# A nanobody against ADP-ribosylation factor

Target, ADP-ribosylation factor: MGLAFSKLFDRLWGKKEMRILMVGLDAAGKTTILYKLKLGEIVTTIPTIGFNVETVEYKNIQFTVWDVGGQDKIRPLWRHYFQNTQGIIFVVDSNDRDRIVEAREELQRMLNEDELRDAILLVFANKQDLPNAMNAAEITDKLGLHSLRQRAWYIQSTCATSGDGLYEGLEWLANTLRKAGHQ

Starting nanobody, numbered sequentially like the target: QVQLVESGGGLVQTGGSLRLSCAASGRSISTSVVGWFRQAPGKEREFVSSISDRGGTTFYANSVKGRFTISRDNAKNTVYLQMNSLKAEDTAVYYCAALVPTPITPGLPRIKLYWGQGTQVTVSS

Predicted complex (target, then binder):
Amino acid sequence: MGLAFSKLFDRLWGKKEMRILMVGLDAAGKTTILYKLKLGEIVTTIPTIGFNVETVEYKNIQFTVWDVGGQDKIRPLWRHYFQNTQGIIFVVDSNDRDRIVEAREELQRMLNEDELRDAILLVFANKQDLPNAMNAAEITDKLGLHSLRQRAWYIQSTCATSGDGLYEGLEWLANTLRKAGHQ
Amino acid sequence: QVQLVESGGGLVQTGGSLRLSCAASGRSISTSVVGWFRQAPGKEREFVSSISDRGGTTFYANSVKGRFTISRDNAKNTVYLQMNSLKAEDTAVYYCAALVPTPITPGLPRIKLYWGQGTQVTVSS
């Protein structure tokens, strides 16, 4: 099972700079997923006050990871990093029923940002290896994904520690971004 | 390793103008997102305005749109907030904040948040 994620993103032509945001509540598994991509070294920021940001660059693509449950006071500065974002990966802890409503609220705040209006949405329903995890259908319902209008979205069950599901989800993302670039 | 120093605050009458400066030392902030925030007594610190890491994009809180203008002078390593048509409600301590890229390795930047110490703006009626 060689996971060649770099080949997925090679198909995005390499001509146009693009940003893919990976967001979700703390502890949802975002950093583990970023490590599994093996696209480069991960840089962790430790702000004095504010939000945590991790980035990796692969060719013309910047993957930026944010904890959306961070400091709301500086959230207005986040808008500057939303520009030129073509894809959002929203990572949810499928086993955390206590915080799924909070996750929905944060997702809606992100999707309501003007700068993210045209971004496609990939949801990773992560931690599916846990026996009581909500399945993708339940996560779809609880996040309200069926109500999204005029936004391409996809949900993929994943286990970030094993890598299961990551290729399939990222394949959808890369293909969908490529089709948007043809329009 | 980045220090931000606000200046330009003071006492001004309603309808007047002030220009705040946020001068950076230690490192260039030319590639930084910079924002102004304010905190009135007994209130939470709130967003006022921000400018992009290249100066091409600005945002403003609704309460200050049309009255305040943010700008940057990268040669002076300084960001400005021009405040016109000041109102009593603008009275606050104004803070600048910068998101500073700090590369550890090529292609993998780190972003750190720095705050200034604040400058008092008092608008008298």

Every structure and outcome described here was computed, and none rests on a binding measurement.

## Round 1: R110V and L113V

Both mutations fell in the binder's CDR3. R110 had packed against target V43 and T45 and hydrogen-bonded to the backbone of T44, while L113 had rested on target I49 and I74.

The complex bearing the two valines was predicted to be about as tight as that of the starting design, which remained the current lead. V110 made no lasting contact, V113 lay against target F51 and I74, and binder F47 picked up target L77. The arginine's contacts seemed dispensable at this stage, although the new packing may have offset their loss.

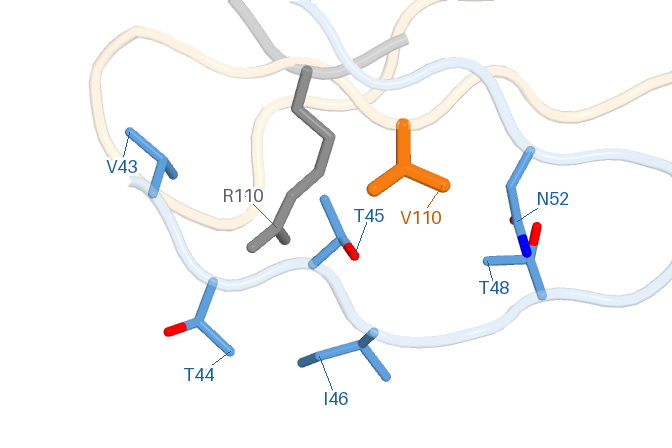
R110V near target V43, T44 and T45, with the old side chain in gray, the new one in orange and target residues in blue. Only one of the repeated predictions is pictured each time, with dashes for its possible hydrogen bonds; the discussion ignores those that don't recur across predictions.

## Round 2: S50N and R110L

Binder S50, in CDR2, had packed against and hydrogen-bonded to H80 in a helical part of the target. It became asparagine, while binder R110 beside the target's V43–T45 loop became leucine.

Versus the current lead, the pair was predicted to bind far worse and was discarded. No reliable pose emerged. Since the arginine had already been replaced without harm, suspicion fell on asparagine crowding target H80, but neither mutation was tested alone.

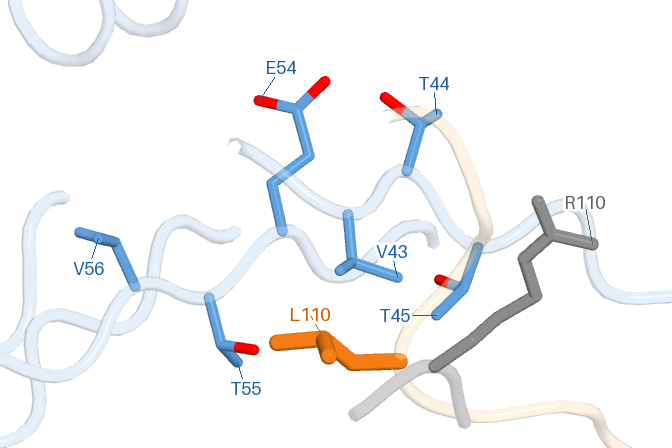
R110L near target V43, T44 and T45, with the variant laid onto the earlier design's pose.

## Round 3: F59P and G107S

The ring of binder F59, in CDR2, had lain against target R79, H80 and E115. Binder G107, in CDR3, had no steady partner.

Following F59P and G107S, predicted binding was reduced, and the lead was kept. The variant's placement on the target was uncertain. Proline removes both an aromatic face and a backbone hydrogen-bond donor, while replacing glycine restricts how a loop can bend, so either could have been responsible.

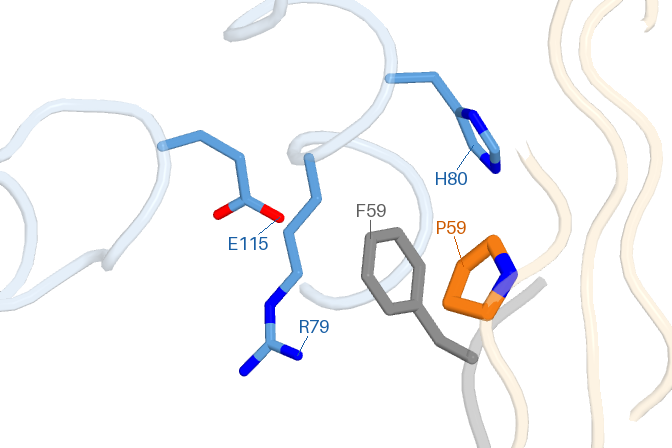
F59P beside target R79, H80 and E115.

## Round 4: S50Y and F59S

These CDR2 mutations put a large ring in place of binder S50, a hydrogen-bond partner of target H80, and a small hydroxyl side chain in place of binder F59, which had covered target R79, H80 and E115.

According to the structural model, the exchange greatly decreased binding, and it was dropped. No dependable complex was obtained. A small side chain and a ring were apparently not interchangeable around target H80: tyrosine may have been too bulky, serine too small, or both.

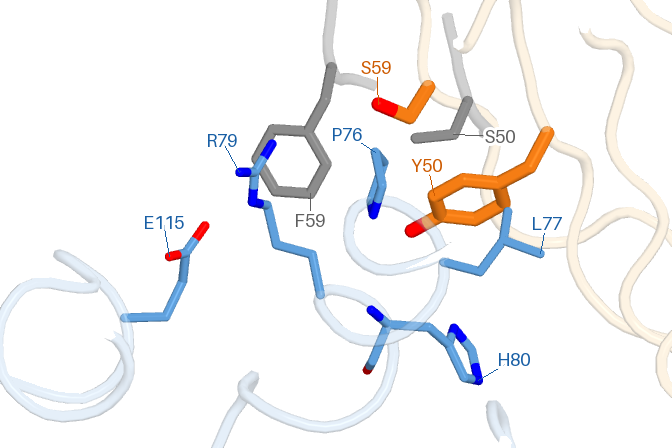
S50Y and F59S near target P76, L77, R79, H80 and E115.

## Round 5: I51L and F59Y

In CDR2, binder I51 had only grazed target H80. Binder F59, lying on target R79, H80 and E115, acquired a hydroxyl group.

Predicted affinity was retained at about the same level, and the lead stood. L51 remained peripheral, while Y59 kept the ring's packing and added hydrogen bonds to target Q83 and E115. Binder R54 also came near the like-charged target R19. The new bonds brought no evident gain, perhaps because exposed polar groups are already well satisfied by water.

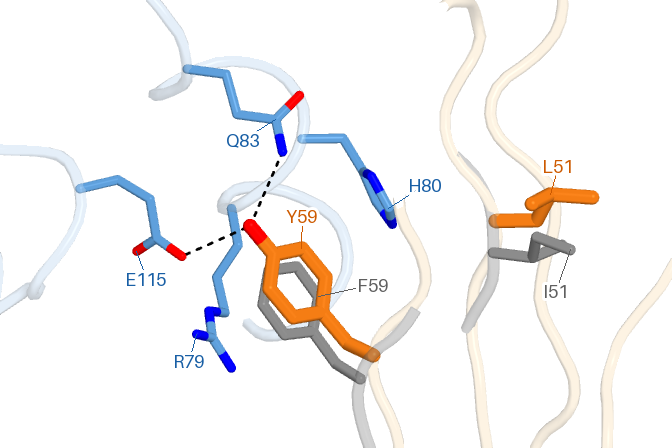
F59Y and I51L with target R79, H80, Q83 and E115.

## Round 6: L99V and I111Y

In CDR3, binder L99 had sat on a hydrophobic patch formed by target F51, L77 and Y81. Binder I111 had also touched Y81.

The complex with L99V and I111Y was predicted to be about as tight as the current lead's, and was not adopted. Both new residues touched only target Y81. The pose shifted, parting binder S52 from target H80 and binder L108 from target V43. The contacts did not explain why these losses were tolerated.

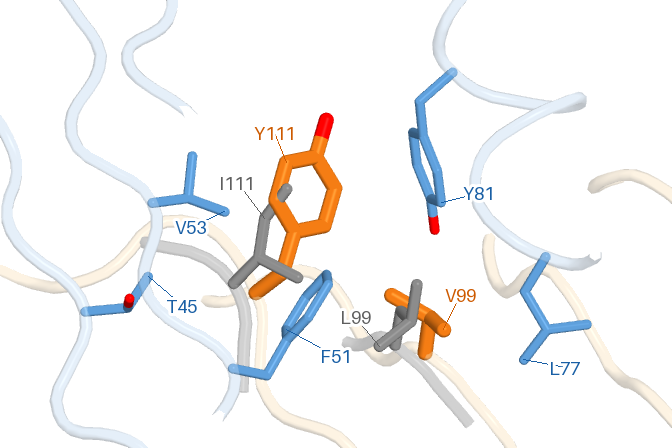
I111Y and L99V near target F51, V53, L77 and Y81.

## Round 7: L99Q and K112Y

Glutamine replaced binder L99 on the patch of target F51, L77 and Y81. Tyrosine replaced binder K112, a CDR3 residue with no persistent target contact.

Against the current lead, this variant was expected to bind far worse and was set aside. It could not be positioned with confidence. Burying a polar amide among hydrophobic side chains was a plausible cost, though an effect of Y112 on the binder's loop could not be excluded.

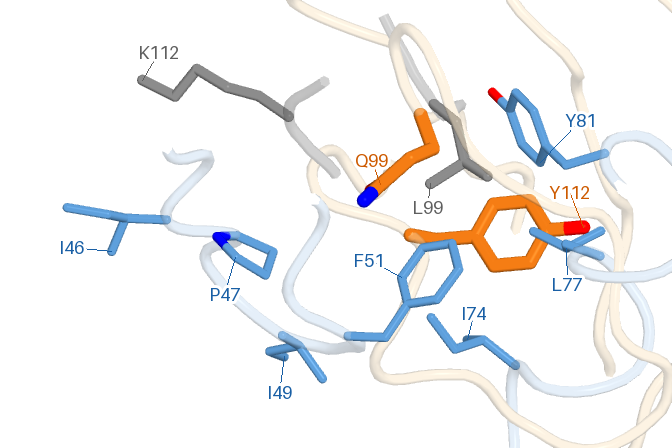
L99Q and K112Y near target F51, I74, L77 and Y81, with the variant superimposed on the earlier design's pose.

## Round 8: V33I and S52G

Binder V33, in CDR1, had packed against target L77, H80 and Y81. Binder S52, in CDR2, had leaned on H80.

With V33I and S52G, predicted binding was enhanced, and the variant became the current lead. I33 kept the valine's partners, and the backbone of G52 hydrogen-bonded to target H80. Binder F59 gained target Q83, binder L108 moved from target V43 to L34, and binder R54 approached the similarly positive target R19. Isoleucine may have filled the space more snugly while glycine let the backbone reach the histidine, but their contributions were not separated.

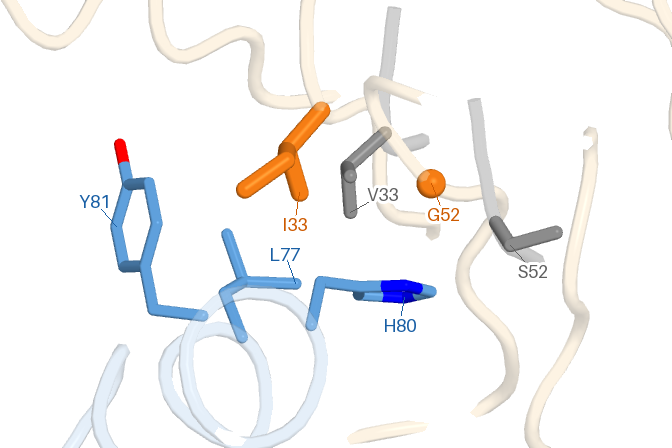
V33I and S52G against target L77, H80 and Y81.

## Round 9: G52N and T57N

Asparagine entered CDR2 at binder G52, whose backbone had bonded to target H80, and at binder T57, which had touched target Q83.

The model indicated that these mutations decreased binding, so neither was kept. N52 packed on target H80 without the backbone bond, and N57 added a hydrogen bond to target Q83 while still packing there. Binder R54 also drew away from target R19. The result suggested that glycine's close approach to the histidine outweighed these apparent gains, although N57 may have had its own cost.

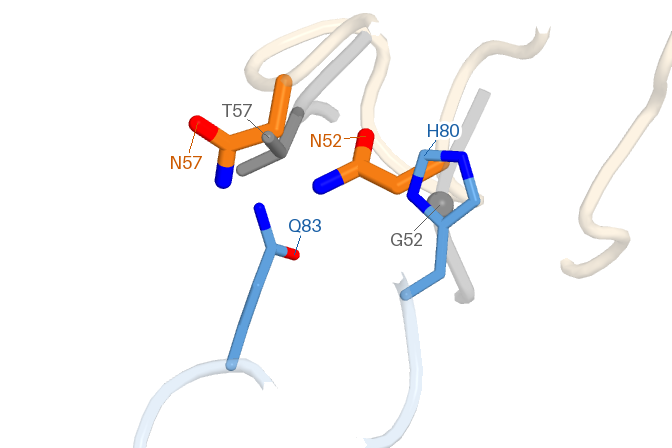
T57N and G52N beside target H80 and Q83.

## Round 10: L99W

Binder L99, seated on target F51, L77 and Y81, was enlarged to tryptophan.

Predicted affinity was diminished versus the current lead, and leucine stayed. W99 kept the old partners and also reached target I74 and W78, but the backbone hydrogen bond between binder I111 and target V53, present in the lead, was lost. The bulky ring probably pushed CDR3 off the target's strand, at a cost that broader packing did not repay.

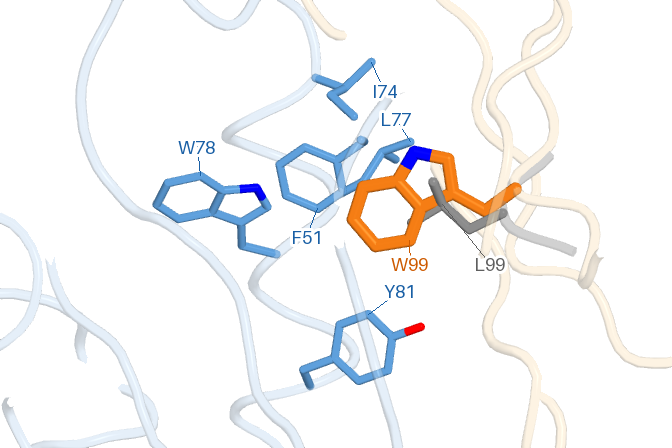
L99W among target F51, I74, L77, W78 and Y81.

## Round 11: P109S

Binder P109, in CDR3, had only brushed V53, E54 and T55 along a target strand.

The complex bearing P109S was predicted to be tighter, making it the new lead. S109 formed a backbone-to-backbone hydrogen bond with target T55, and binder G107 formed another with target E57. Binder I111 gained packing on target T55, while binder F59 and L108 let go of target Q83 and L34, respectively. Proline lacks an amide hydrogen and constrains the chain, so its removal probably let CDR3 pair with the strand as in a β-sheet.

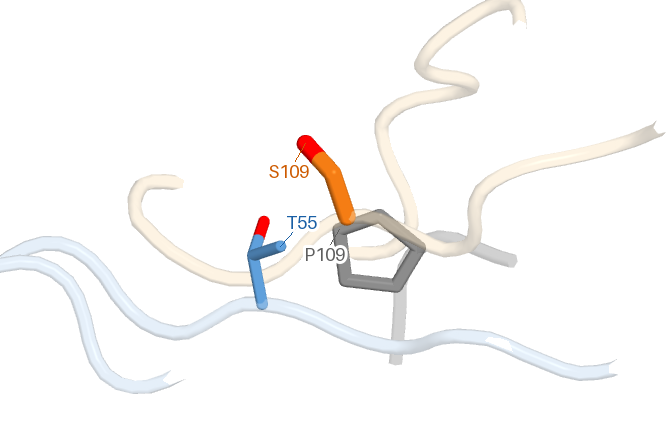
P109S beside target T55.

## Round 12: S50T and L99I

Both mutations introduced branching next to the backbone. Binder S50 had hydrogen-bonded to and packed on target H80, and binder L99 had contacted target F51, L77 and Y81.

Relative to the current lead, the pair was computed to bind worse and was not retained. T50 kept the serine's contacts and added target L77. I99 lost target Y81, which binder I111 now touched. Because valine at binder position 99 had been tolerated in another setting, crowding by threonine was a reasonable suspect, but these modest contact changes did not settle the cause.

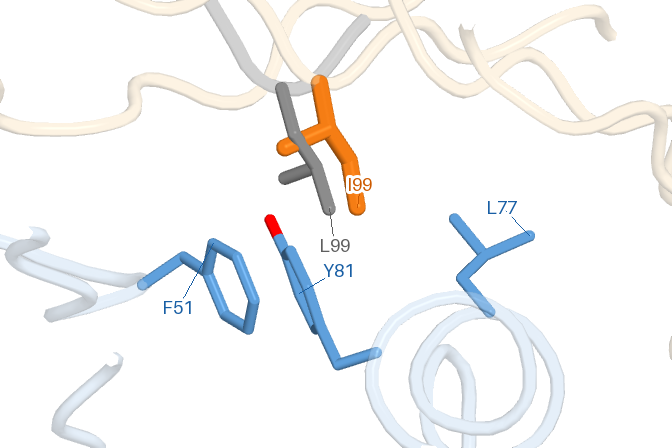
L99I with target F51, L77 and Y81.

## Round 13: I51V and F59W

Binder I51, in marginal contact with target H80, was shortened. Binder F59, now resting on target R79 and H80, received a larger ring.

Following I51V and F59W, predicted binding was essentially unaltered, as was the lead. V51 stayed at the fringe, and W59 extended the ring's packing to target E115. Together with the tyrosine variant, this suggested that binder position 59 accepted various aromatic faces without rewarding extra size.

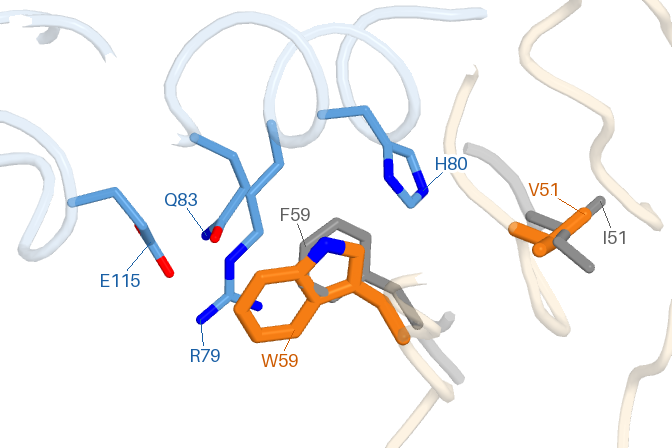
F59W and I51V near target R79, H80, Q83 and E115.

## Round 14: T58L and L108V

Binder T58, in CDR2, had scarcely reached target H80. Binder L108, in CDR3, had packed on target Y35 in the current lead.

In the structural model, these mutations left binding about the same, and they were not carried forward. L58 had no steady contact, and V108 settled against target V56. The leucine at binder position 108 had changed partners from one design to another, suggesting that it had no well-fitted site to lose.

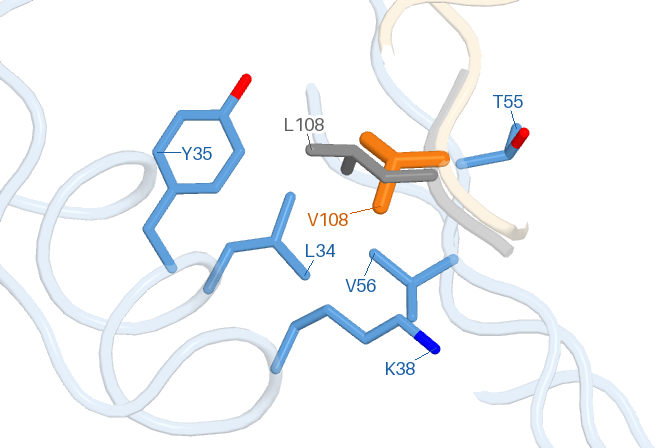
L108V near target L34, Y35, K38 and V56.

## Round 15: S109R

Binder S109, paired through its backbone with target T55, was replaced by a long, positively charged arginine.

Affinity was predicted to be retained, and the serine design remained the lead. R109 preserved the backbone bond without adding side-chain contacts, while binder L108 touched target K38. This supported the inference that the earlier gain at this position had come from removing proline, more than from serine's hydroxyl.

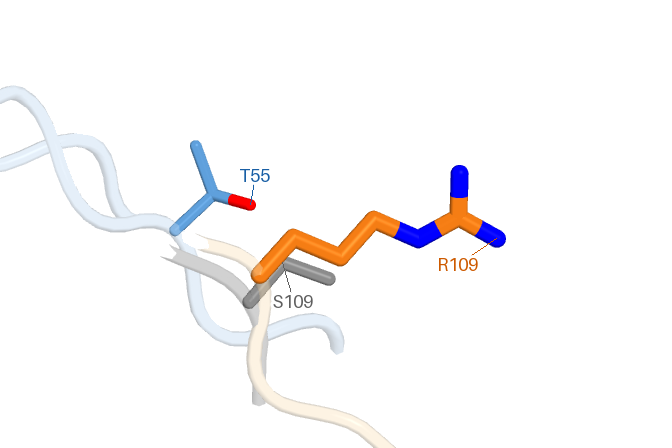
S109R beside target T55.

## Round 16: L108Y and S109R

Arginine again replaced binder S109 opposite target T55, this time with tyrosine in place of binder L108, which had touched target Y35.

The resulting complex was predicted to be tighter, and both mutations entered the lead. Y108 packed on target I42, E54 and V56 and hydrogen-bonded to E54. R109 kept its backbone bond, added a further hydrogen bond to target T55 and formed a salt bridge with target E57. Binder T105 also packed on target E41 and bonded to its backbone.

Since S109R alone had been neutral, the gain appeared to require tyrosine, whose ring and hydroxyl suited this partly hydrophobic, partly acidic surface. It may have settled the loop so that arginine could engage, but L108Y was never tested alone.

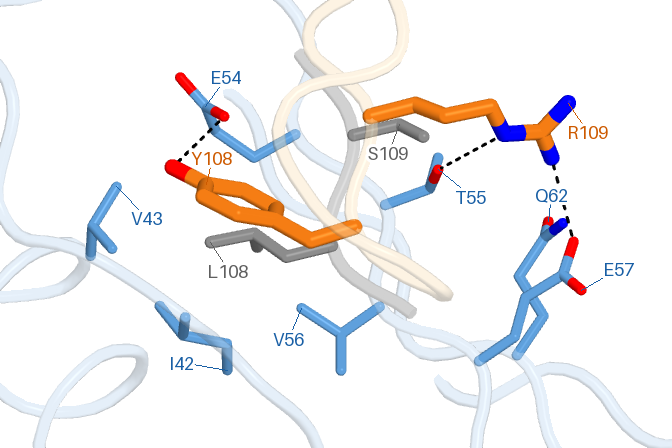
L108Y and S109R along target I42, E54, T55, V56 and E57.

## Round 17: I111V

Binder I111, in CDR3, had formed a backbone hydrogen bond with target V53 and packed against target V53 and Y81.

Versus the current lead, I111V was predicted to bind about equally well, and isoleucine was kept. V111 lost target Y81 but preserved both the packing and the bond with target V53. Pairing with the strand seemed to matter more here than the side chain's reach.

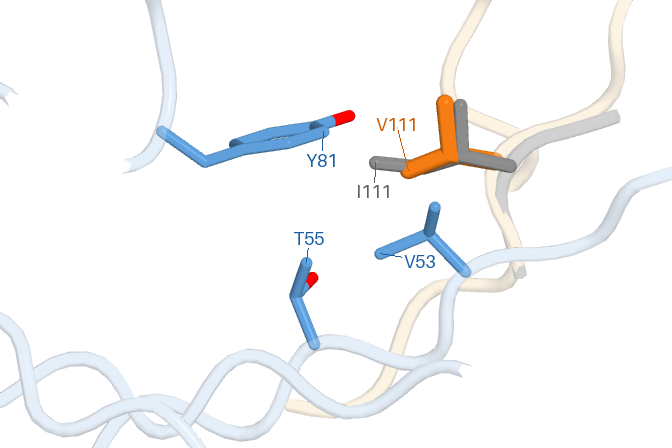
I111V with target V53, T55 and Y81.

## The final design

The best design was that of round 16, which differed from the start by V33I, S52G, L108Y and P109R (reached by way of serine). It was predicted to bind far better than the starting nanobody, with a confidently modelled interface.

Final sequence: QVQLVESGGGLVQTGGSLRLSCAASGRSISTSIVGWFRQAPGKEREFVSSIGDRGGTTFYANSVKGRFTISRDNAKNTVYLQMNSLKAEDTAVYYCAALVPTPITPGYRRIKLYWGQGTQVTVSS

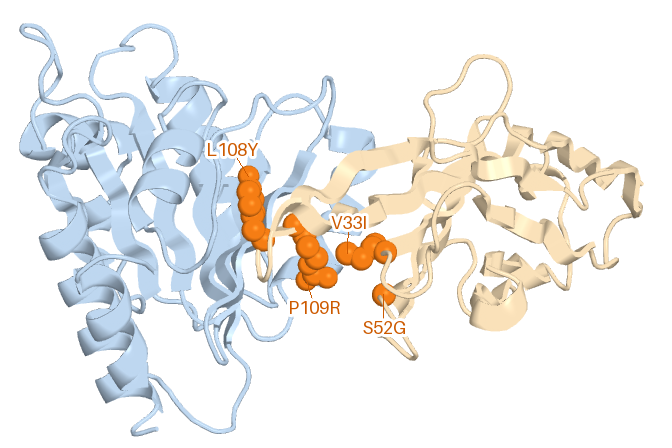
The whole final complex, with the target in pale blue, the binder in pale orange and the side chains that differ from the start as orange spheres.

## What the predictions favored against this target

The target's helical surface and nearby F51 called for well-fitted hydrophobic side chains. Binder I33 and L99 covered target L77 and Y81, with L99 and L113 reaching target F51. Binder F37, F47 and W115 packed around target I74, P76 and L77, and binder E44 formed a salt bridge with target K73. At binder position 99 the predictions favored a moderate aliphatic residue: tryptophan was worse, and glutamine appeared in a much poorer variant.

Around target H80, they favored small residues at binder positions 50 and 52, namely serine and glycine, with an aromatic ring at 59. Every variant that enlarged S50 or removed that ring fared worse, although each carried a second mutation.

Along the target's V53–E57 strand, they favored a CDR3 able to pair through the backbone at binder positions 107, 109 and 111, which argued against proline at 109. Tyrosine at 108 complemented target I42, E54 and V56, and in its company binder R109 and R110 formed salt bridges with target E57 and E54, respectively. Added bulk or hydrogen bonds elsewhere did not reliably help, and the predictions counselled against gaining packing at the expense of this backbone pairing.